# Fitting an antibody to methylated-DNA--protein-cysteine methyltransferase

The surface this antibody covers on methylated-DNA--protein-cysteine methyltransferase, a DNA repair protein, is made of helices and loops. It includes a basic patch, a loop carrying an aspartate and glycines, and a cluster of isoleucines and leucines.

Target sequence: MPKDTFKNSNLSFSEHIYQLLLDVPKGKITTYSALAAAANSRAVRAVGSAMRKNPYPIIVPCHRVIKSNGQIGDYALGGKAIKAKLLQLEGIEVVDGQVQNLAAVLFDFSNR

The binder is an Fv with a heavy chain (HC) and a light chain (LC), each numbered sequentially rather than by an antibody scheme.

Starting design: VH: EVTLKESGPALVKPTQTLTLTCTFSGFSLDIEYILVGWIRQPPGKALEWLANILLYNVEEYNPSLKNRLTISKDTSKNQVVLTMTNMDPVDTATYYCARAMSMGIHVWGQGTMVTVSS VL: DIQMTQSPSSLSASVGDRVTITCLASEDISEILAWYQQKPGKAPKLLIYAADSLESGVPSRFSGSGSGTDYTLTISSLQPEDFATYYCQQQSDSPTTFGGGTKVEIK

The predicted pose of the binder on its target:
């Protein structure tokens, strides 16, 4: 189970965020604020930093983390264009950097 | 250990098409998080990004050169191939293959010098 | 396209000096910025990623800072082996772009 890899007593904030993000499947997305909330934190900027420093992109799917307003935001692996293409390959419609039908593709951490 | 090595002609004539091959070891392009690209540097000048390729042939090109560039991969040979059409003397540069990561470009090939002249 | 303006284009300094190199992005790049060192005849080498994170094996005299559009590479005590050209790179938006470089010469 992933929790044996990222035990709370040994987890950095970033490692906790990556563990939560592993639950977001292909075809779903989350937001910086939703991830912070799932980690019982208000540190949305720290979530952004964790995404920029993700050592295992795609495996830990930071490309599935977007802004609350539906804009895909930045992506450290090859930029916004790569992020948009990855989301489109996963069946998420992106037009001009904006995720379409946002409510339909948002992941609900309460259903874990 | 991850390594990248560029191969191709050292000299091309104006108007010819350049084909460069990047041969790599220590990773596989079947792994979905590997981004391989090309960057060039004219003598004494700054670095210029050319193209990237990711799993599923997600390709990205520098817009200033996009009508001249094609990037492709051959996973069975551990190779990434760049073609650049209509070469001109201003394209004389060292061409680098690079593995891009979210944490920057950690692995660079040695580079191959390509001279474009009659 | 995001333009990266690097300054100075060159500098001379003595061993032991504190050296500061700056990059200005034409728009916010959200700390998605890397610094590279390139010695003559060699491929670039990654020093700093994510604006402020030191790459493994890079001496601690190198540091990065900045946010938004303004970024800085600092060498706290210049060493003879630090003679090189330094480049910044943004990966916030495509096309990824490099600064024009800063040549550091040792007096």
């Amino acid at each position: 189970m992933p929790k044996d890899t990222f035990k709370n007593s040994n987890l950095s904030f970033s490692e906790h965020i990556y563990q939560l993000l592993l639950d977001v499947p292909k075809g779903k997305i989350t937001t910086y604020s939703a991830l912070a909330a799932a980690a019982n934190s208000r540190a949305v900027r720290a979530v952004g930093s964790a995404m920029r420093k993700n050592p295992y992109p795609i495996i830990v799917p930071c490309h599935r983390v977007i802004k609350s307003n539906g804009q895909i935001g930045d992506y450290a692996l090859g930029g916004k264009a790569i992020k948009a293409k990855l989301l489109q390959l996963e069946g998420i419609e992106v037009v001009d950097g904006q995720v379409q039908n946002l409510a339909a593709v948002l992941f609900d951490f309460s259903n874990r | 250990e991850v390594t990248l090595k560029e191969s191709g002609p050292a000299l091309v004539k104006p108007t010819q098409t350049l084909t460069l091959t990047c041969t790599f070891s220590g990773f596989s392009l079947d792994i979905e998080y590997i981004l391989v690209g090309w960057i060039r540097q004219p003598p004494g000048k700054a670095l210029e990004w050319l193209a990237n390729i990711l799993l599923y042939n997600v390709e990205e090109y520098n817009p200033s050169l996009k009508n001249r560039l094609t990037i492709s991969k051959d996973t069975s040979k551990n190779q990434v191939v760049l073609t650049m059409t209509n070469m001109d003397p201003v394209d004389t540069a060292t061409y680098y293959c690079a593995r891009a990561m979210s944490m920057g470009i950690h692995v660079w090939g040695q580079g191959t010098m390509v001279t474009v002249s009659s | 396209d995001i333009q990266m303006t690097q300054s100075p284009s060159s500098l001379s300094a003595s061993v032991g000096d504190r050296v500061t190199i700056t990059c200005l992005a034409s728009e916010d790049i959200s700390e998605i910025l890397a610094w590279y060192q390139q010695k003559p005849g060699k491929a670039p080498k990654l020093l700093i990623y994510a604006a402020d994170s030191l790459e493994s094996g890079v001496p601690s005299r190198f540091s990065g800072s900045g946010s938004g559009t303004d970024y800085t590479l600092t060498i706290s005590s210049l060493q003879p082996e630090d003679f090189a050209t330094y480049y910044c790179q943004q990966q916030s938006d495509s096309p990824t772009t490099f600064g024009g470089g800063t040549k550091v010469e040792i007096k």

All structures and binding effects here come from computed models of the complex, not from measurement. Each mutant is made from the best design so far, the incumbent, and compared with it.

## The light-chain loops

Q: LC S30 hydrogen-bonds to target D74 and has a backbone hydrogen bond with target R52, while LC S53 grazes target K53. Does LC S30E with LC S53I give better predicted affinity than the starting design has?

A: No, predicted affinity is far poorer, and the start remains the incumbent. The mutant cannot be placed reliably on the target. A glutamate near target D74 might be repelled, but neither mutation is tested alone.

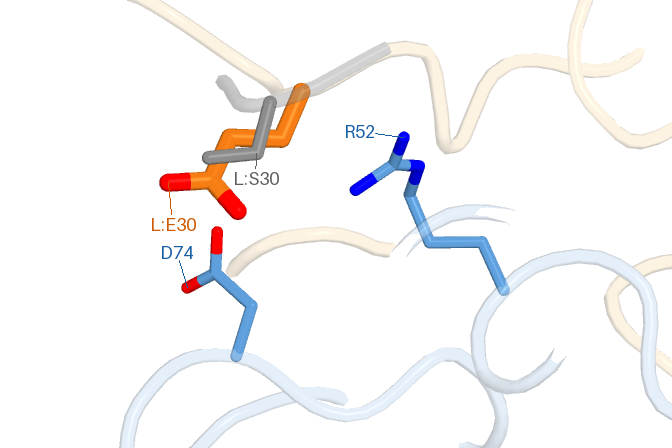
LC S30E beside target R52 and D74, with the old side chain gray, the new one orange and target residues blue. Throughout, dashed lines are the polar contacts of just the one model drawn; the description keeps to bonds found in a majority of the models.

Q: LC T96 has no lasting contact with the target. True or false: LC T96F would cost the binder some of its predicted binding.

A: False; it gains predicted binding and becomes the incumbent. The ring lies against target G78 and G79, and HC V58 picks up contact with target I82. Glycines leave backbone exposed, which may suit a larger, nonpolar neighbor.

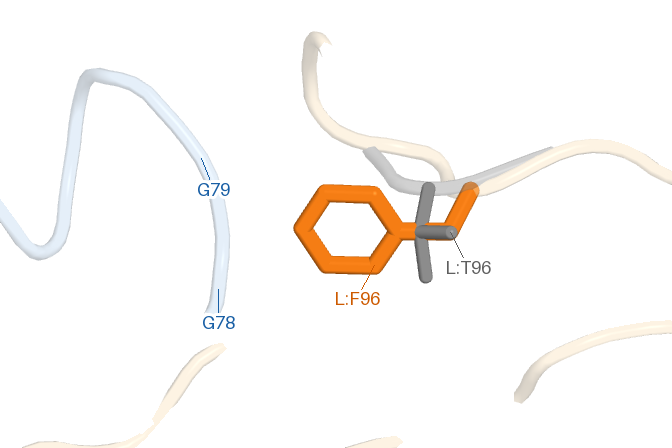
LC T96F with target G78 and G79.

## CDR-H2 and CDR-L3

Q: HC E60 rests against target I82. Does HC E60S raise, lower or preserve modelled binding?

A: It lowers modelled binding, so the glutamate stays. The mutant's position is too uncertain to show contacts, though serine may be too short to reach target I82.

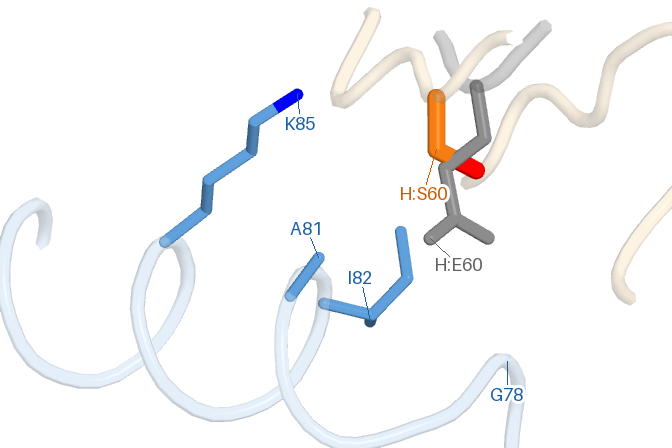
HC E60S with target G78, A81, I82 and K85.

Q: HC E60Y replaces that same glutamate beside target I82 with an aromatic residue. Does it give better predicted affinity than the incumbent has?

A: No, predicted affinity is poorer, and again no dependable arrangement emerges. Since both a smaller and a bulkier residue lose, glutamate's shape or charge probably matters.

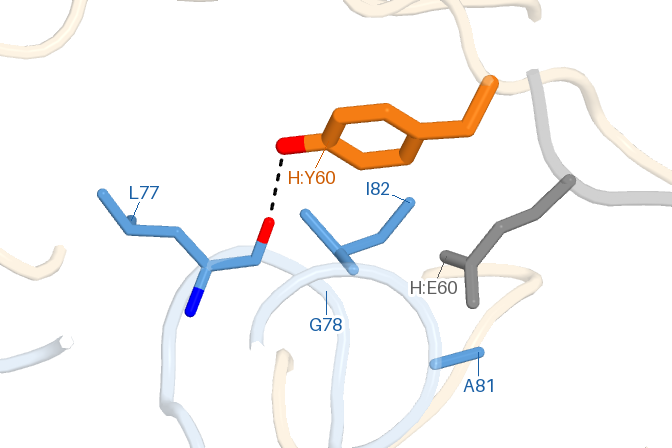
HC E60Y with target L77, G78, A81 and I82.

Q: HC V58 touches target I82 and K85, and LC S92 hydrogen-bonds to target D74. True or false: HC V58I with LC S92R would cost some predicted binding.

A: False; predicted binding improves, and both mutations are carried forward. The isoleucine keeps valine's contacts and also reaches target L86 and L89. The arginine lies against target D74 and forms a salt bridge with it, while HC E60 now meets target G78. Both fuller packing and charge pairing could help, so the credit cannot be divided.

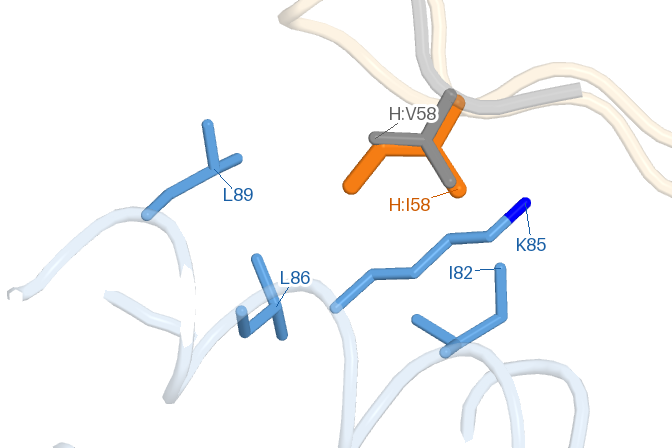
HC V58I with target I82, K85, L86 and L89.

Q: LC R92 now pairs with target D74. Does LC R92E raise, lower or preserve computed binding?

A: It lowers computed binding, and the arginine stays. The salt bridge gives way to two neighboring negative charges, which probably repel each other.

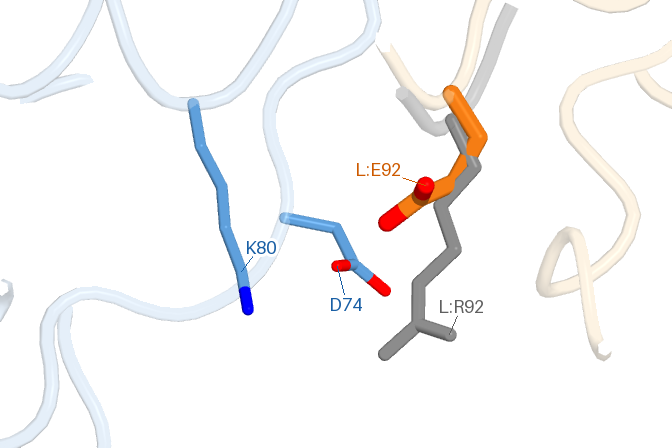
LC R92E with target D74 and K80.

Q: LC Q91 brushes target Y75, A76 and G79, next to the bridge from LC R92 to target D74. Does LC Q91S with LC R92Y give better predicted affinity than the incumbent has?

A: No, predicted affinity is far poorer, and neither mutation is kept. The model offers no trustworthy placement. Tyrosine cannot form the salt bridge, but this pair alone cannot show which change is responsible.

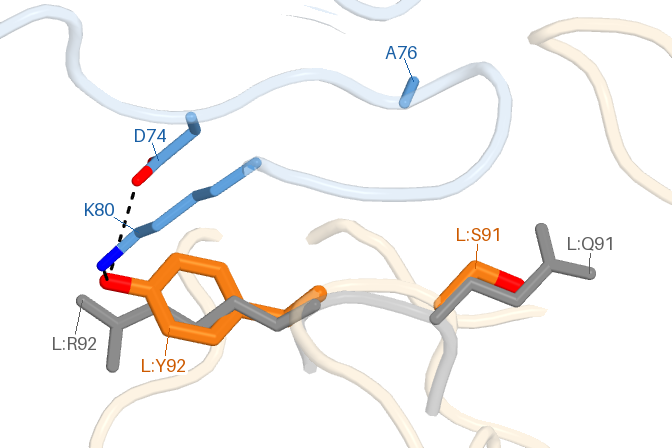
LC R92Y and LC Q91S with target D74, A76 and K80.

Q: LC Q91S alone shortens the residue that skims target Y75, A76 and G79. True or false: it would cost some predicted binding.

A: False; predicted binding is about the same, and the incumbent stands. Serine still lightly touches target Y75 and G79. The previous loss therefore probably comes from LC R92Y, alone or in combination with the serine.

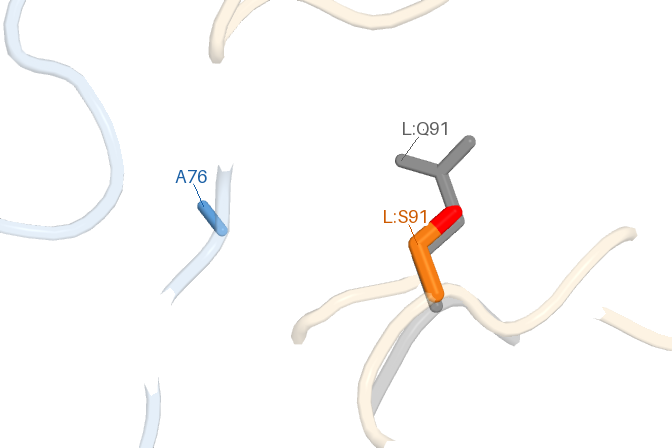
LC Q91S with target A76.

## CDR-L1 and CDR-H3

Q: In the incumbent, LC E31 forms salt bridges with target R45 and R52 and lies against the latter. Does LC E31L raise, lower or preserve modelled binding?

A: It lowers modelled binding and is dropped. Leucine still touches target R52, but the bridges vanish and LC I32 loses its contact with that arginine. Packing alone apparently cannot replace a complementary charge here.

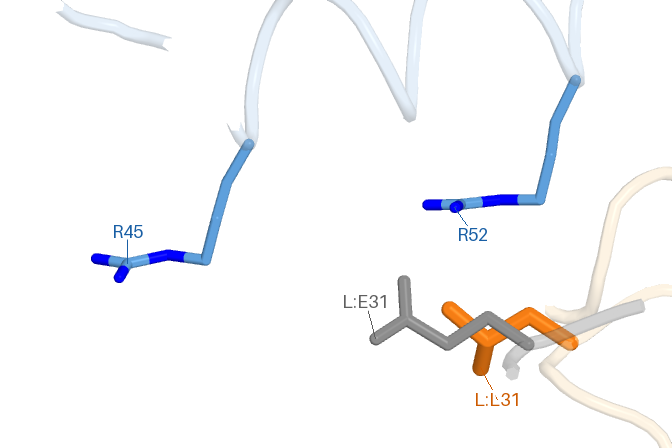
LC E31L with target R45 and R52.

Q: HC M103 sits against target A76. Does HC M103A give better predicted affinity than the incumbent has?

A: Yes, predicted affinity is far better, and this mutant becomes the incumbent. The alanine's backbone hydrogen-bonds to the backbone of target A76. LC I32 also gains contact with target A76, and HC L54 with target I58. Removing methionine's bulk probably lets the main chains approach closely enough to pair.

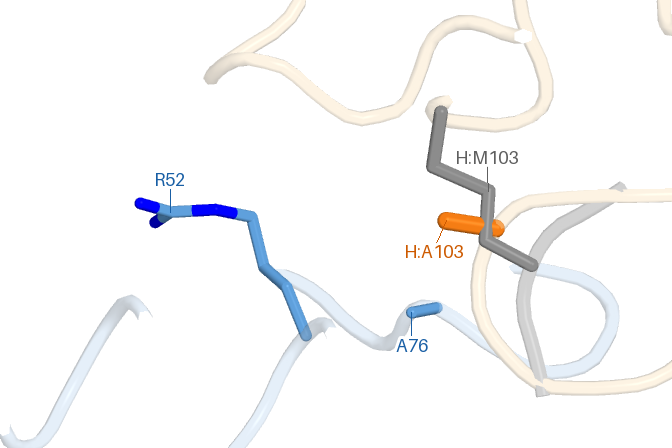
HC M103A with target R52 and A76.

## Aromatic and aliphatic contacts on both chains

Q: HC Y56 leans on target L89. True or false: HC Y56R would cost some predicted binding.

A: False; predicted binding is roughly retained, and the incumbent keeps its tyrosine. Arginine finds no stable partner. HC L54 gains contact with target L86, while HC Y33 loses target I59. The tyrosine's contact seems dispensable, or is offset by these shifts.

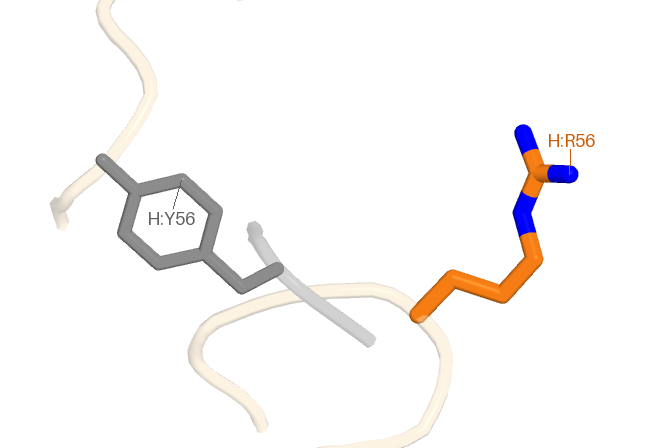
HC Y56R, with the old binder laid onto the new pose and no target residue near enough to draw.

Q: LC F96 covers target G78 and G79. Does LC F96L raise, lower or preserve computed binding?

A: It preserves computed binding, and phenylalanine stays. Leucine only grazes target G78, but HC L54 reaches target L86, and target K85 gains a backbone hydrogen bond with HC E59 and a salt bridge with HC E60. These may compensate, and a sizeable nonpolar residue seems sufficient here without a ring.

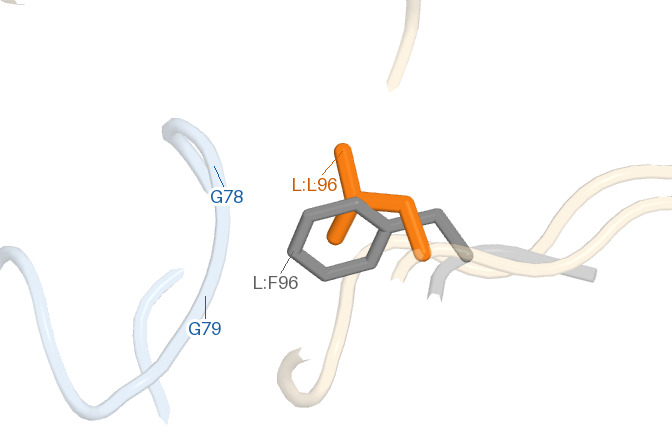
LC F96L with target G78 and G79.

Q: LC I32 nestles against target R52, D74 and A76. Does LC I32D give better predicted affinity than the incumbent has?

A: No, predicted affinity is far poorer, so isoleucine stays. Aspartate keeps the packing against target R52 alone and brings a negative charge close to target D74. Repulsion and lost nonpolar contact probably outweigh a new contact between HC L54 and target L86.

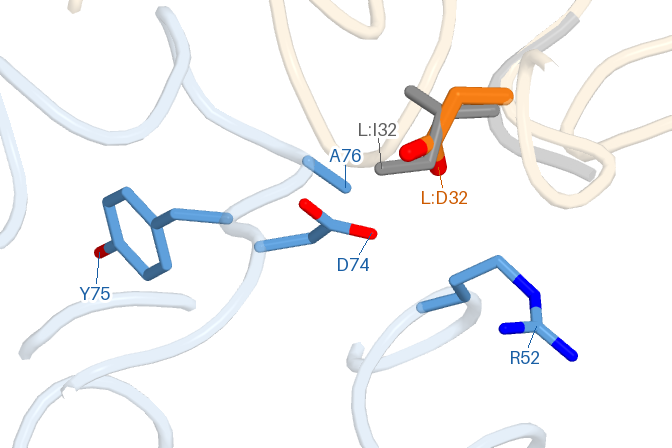
LC I32D with target R52, D74, Y75 and A76.

Q: The framework residue LC Y49 lies against target K53. True or false: LC Y49E would cost some predicted binding.

A: True; the predicted loss is large, and the incumbent stands. Despite its opposite charge, glutamate makes no lasting contact with the lysine. The hydrogen bonds from HC S102 and A103 to the backbone of target N54 and A76 also disappear, and HC L55 replaces HC L54 against target I58. The ring may help seat CDR-H3 as well as cover the lysine.

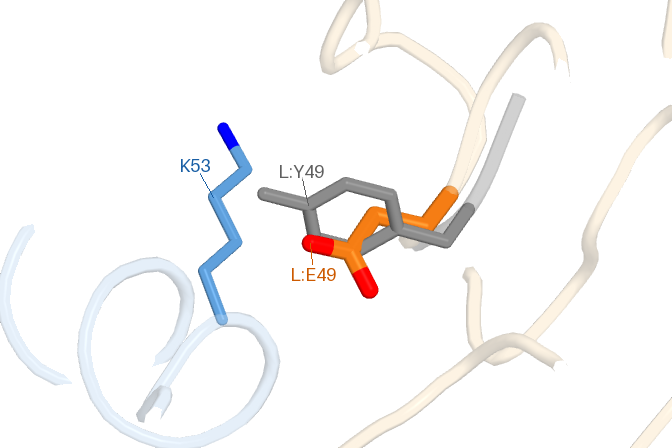
LC Y49E with target K53.

Q: HC L54 touches target I58. Does HC L54E raise, lower or preserve modelled binding?

A: It lowers modelled binding and is not kept. Glutamate has no consistent target partner. HC Y33 trades target I59 for P57, L77 and L86, and LC F96 loses target G79. A charge is probably unwelcome beside this hydrophobic patch.

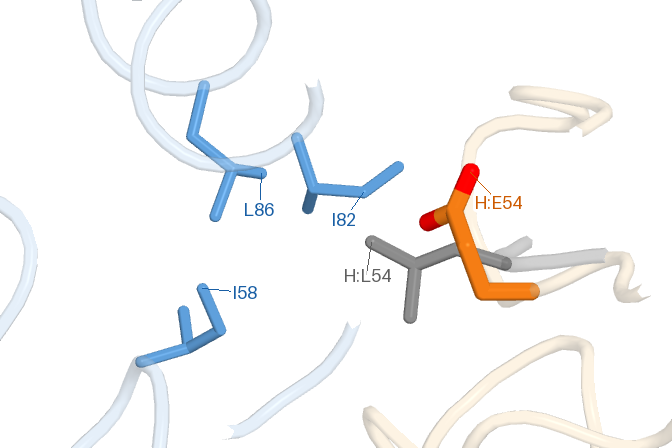
HC L54E with target I58, I82 and L86.

Q: LC Y49F removes the hydroxyl from the ring resting on target K53. Does it give better predicted affinity than the incumbent has?

A: No, predicted affinity is about equal, and tyrosine stays. Phenylalanine keeps the lysine contact, and HC L54 adds one with target L86. Set beside LC Y49E, this suggests that the ring matters and the hydroxyl adds little.

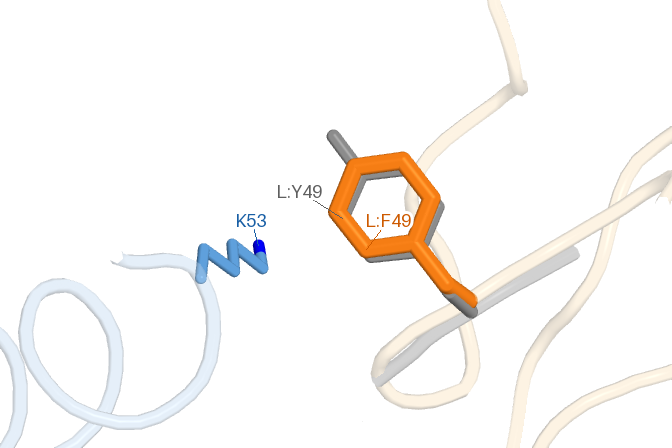
LC Y49F with target K53.

## The whole interface

The best design carries HC V58I, HC M103A, LC S92R and LC T96F. Its predicted binding is far better than the start's, and its interface is modelled with confidence.

Final design: VH: EVTLKESGPALVKPTQTLTLTCTFSGFSLDIEYILVGWIRQPPGKALEWLANILLYNIEEYNPSLKNRLTISKDTSKNQVVLTMTNMDPVDTATYYCARAMSAGIHVWGQGTMVTVSS VL: DIQMTQSPSSLSASVGDRVTITCLASEDISEILAWYQQKPGKAPKLLIYAADSLESGVPSRFSGSGSGTDYTLTISSLQPEDFATYYCQQQRDSPFTFGGGTKVEIK

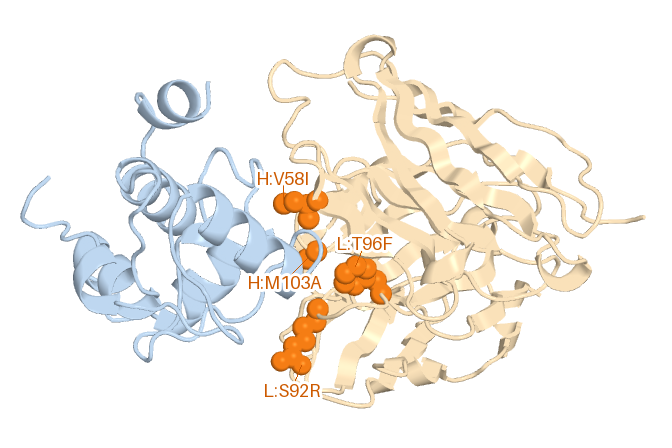
The final complex, with the target pale blue, the binder pale orange and side chains that differ from the start as orange spheres.

On the light chain, the predictions favor matched charges: an acid at LC 31 for target R52, and arginine at LC 92 for target D74. They also favor isoleucine at LC 32, an aromatic ring at LC 49 against target K53, and phenylalanine or leucine at LC 96 near target G78.

On the heavy chain, they favor a small residue at HC 103, where alanine allows backbone pairing with target A76. Leucine suits HC 54 against target I58, and glutamate suits HC 60 better than serine or tyrosine does. Isoleucine at HC 58 fits against target I82, K85 and L86, although its benefit is never isolated. HC 56 and LC 91 each tolerate the one replacement tried.

The predictions argue against acids at LC 32 or LC 92, close to target D74, and against trading the packing side chains at LC 49 or HC 54 for glutamate. A basic target residue nearby is not enough to make an acid a good choice.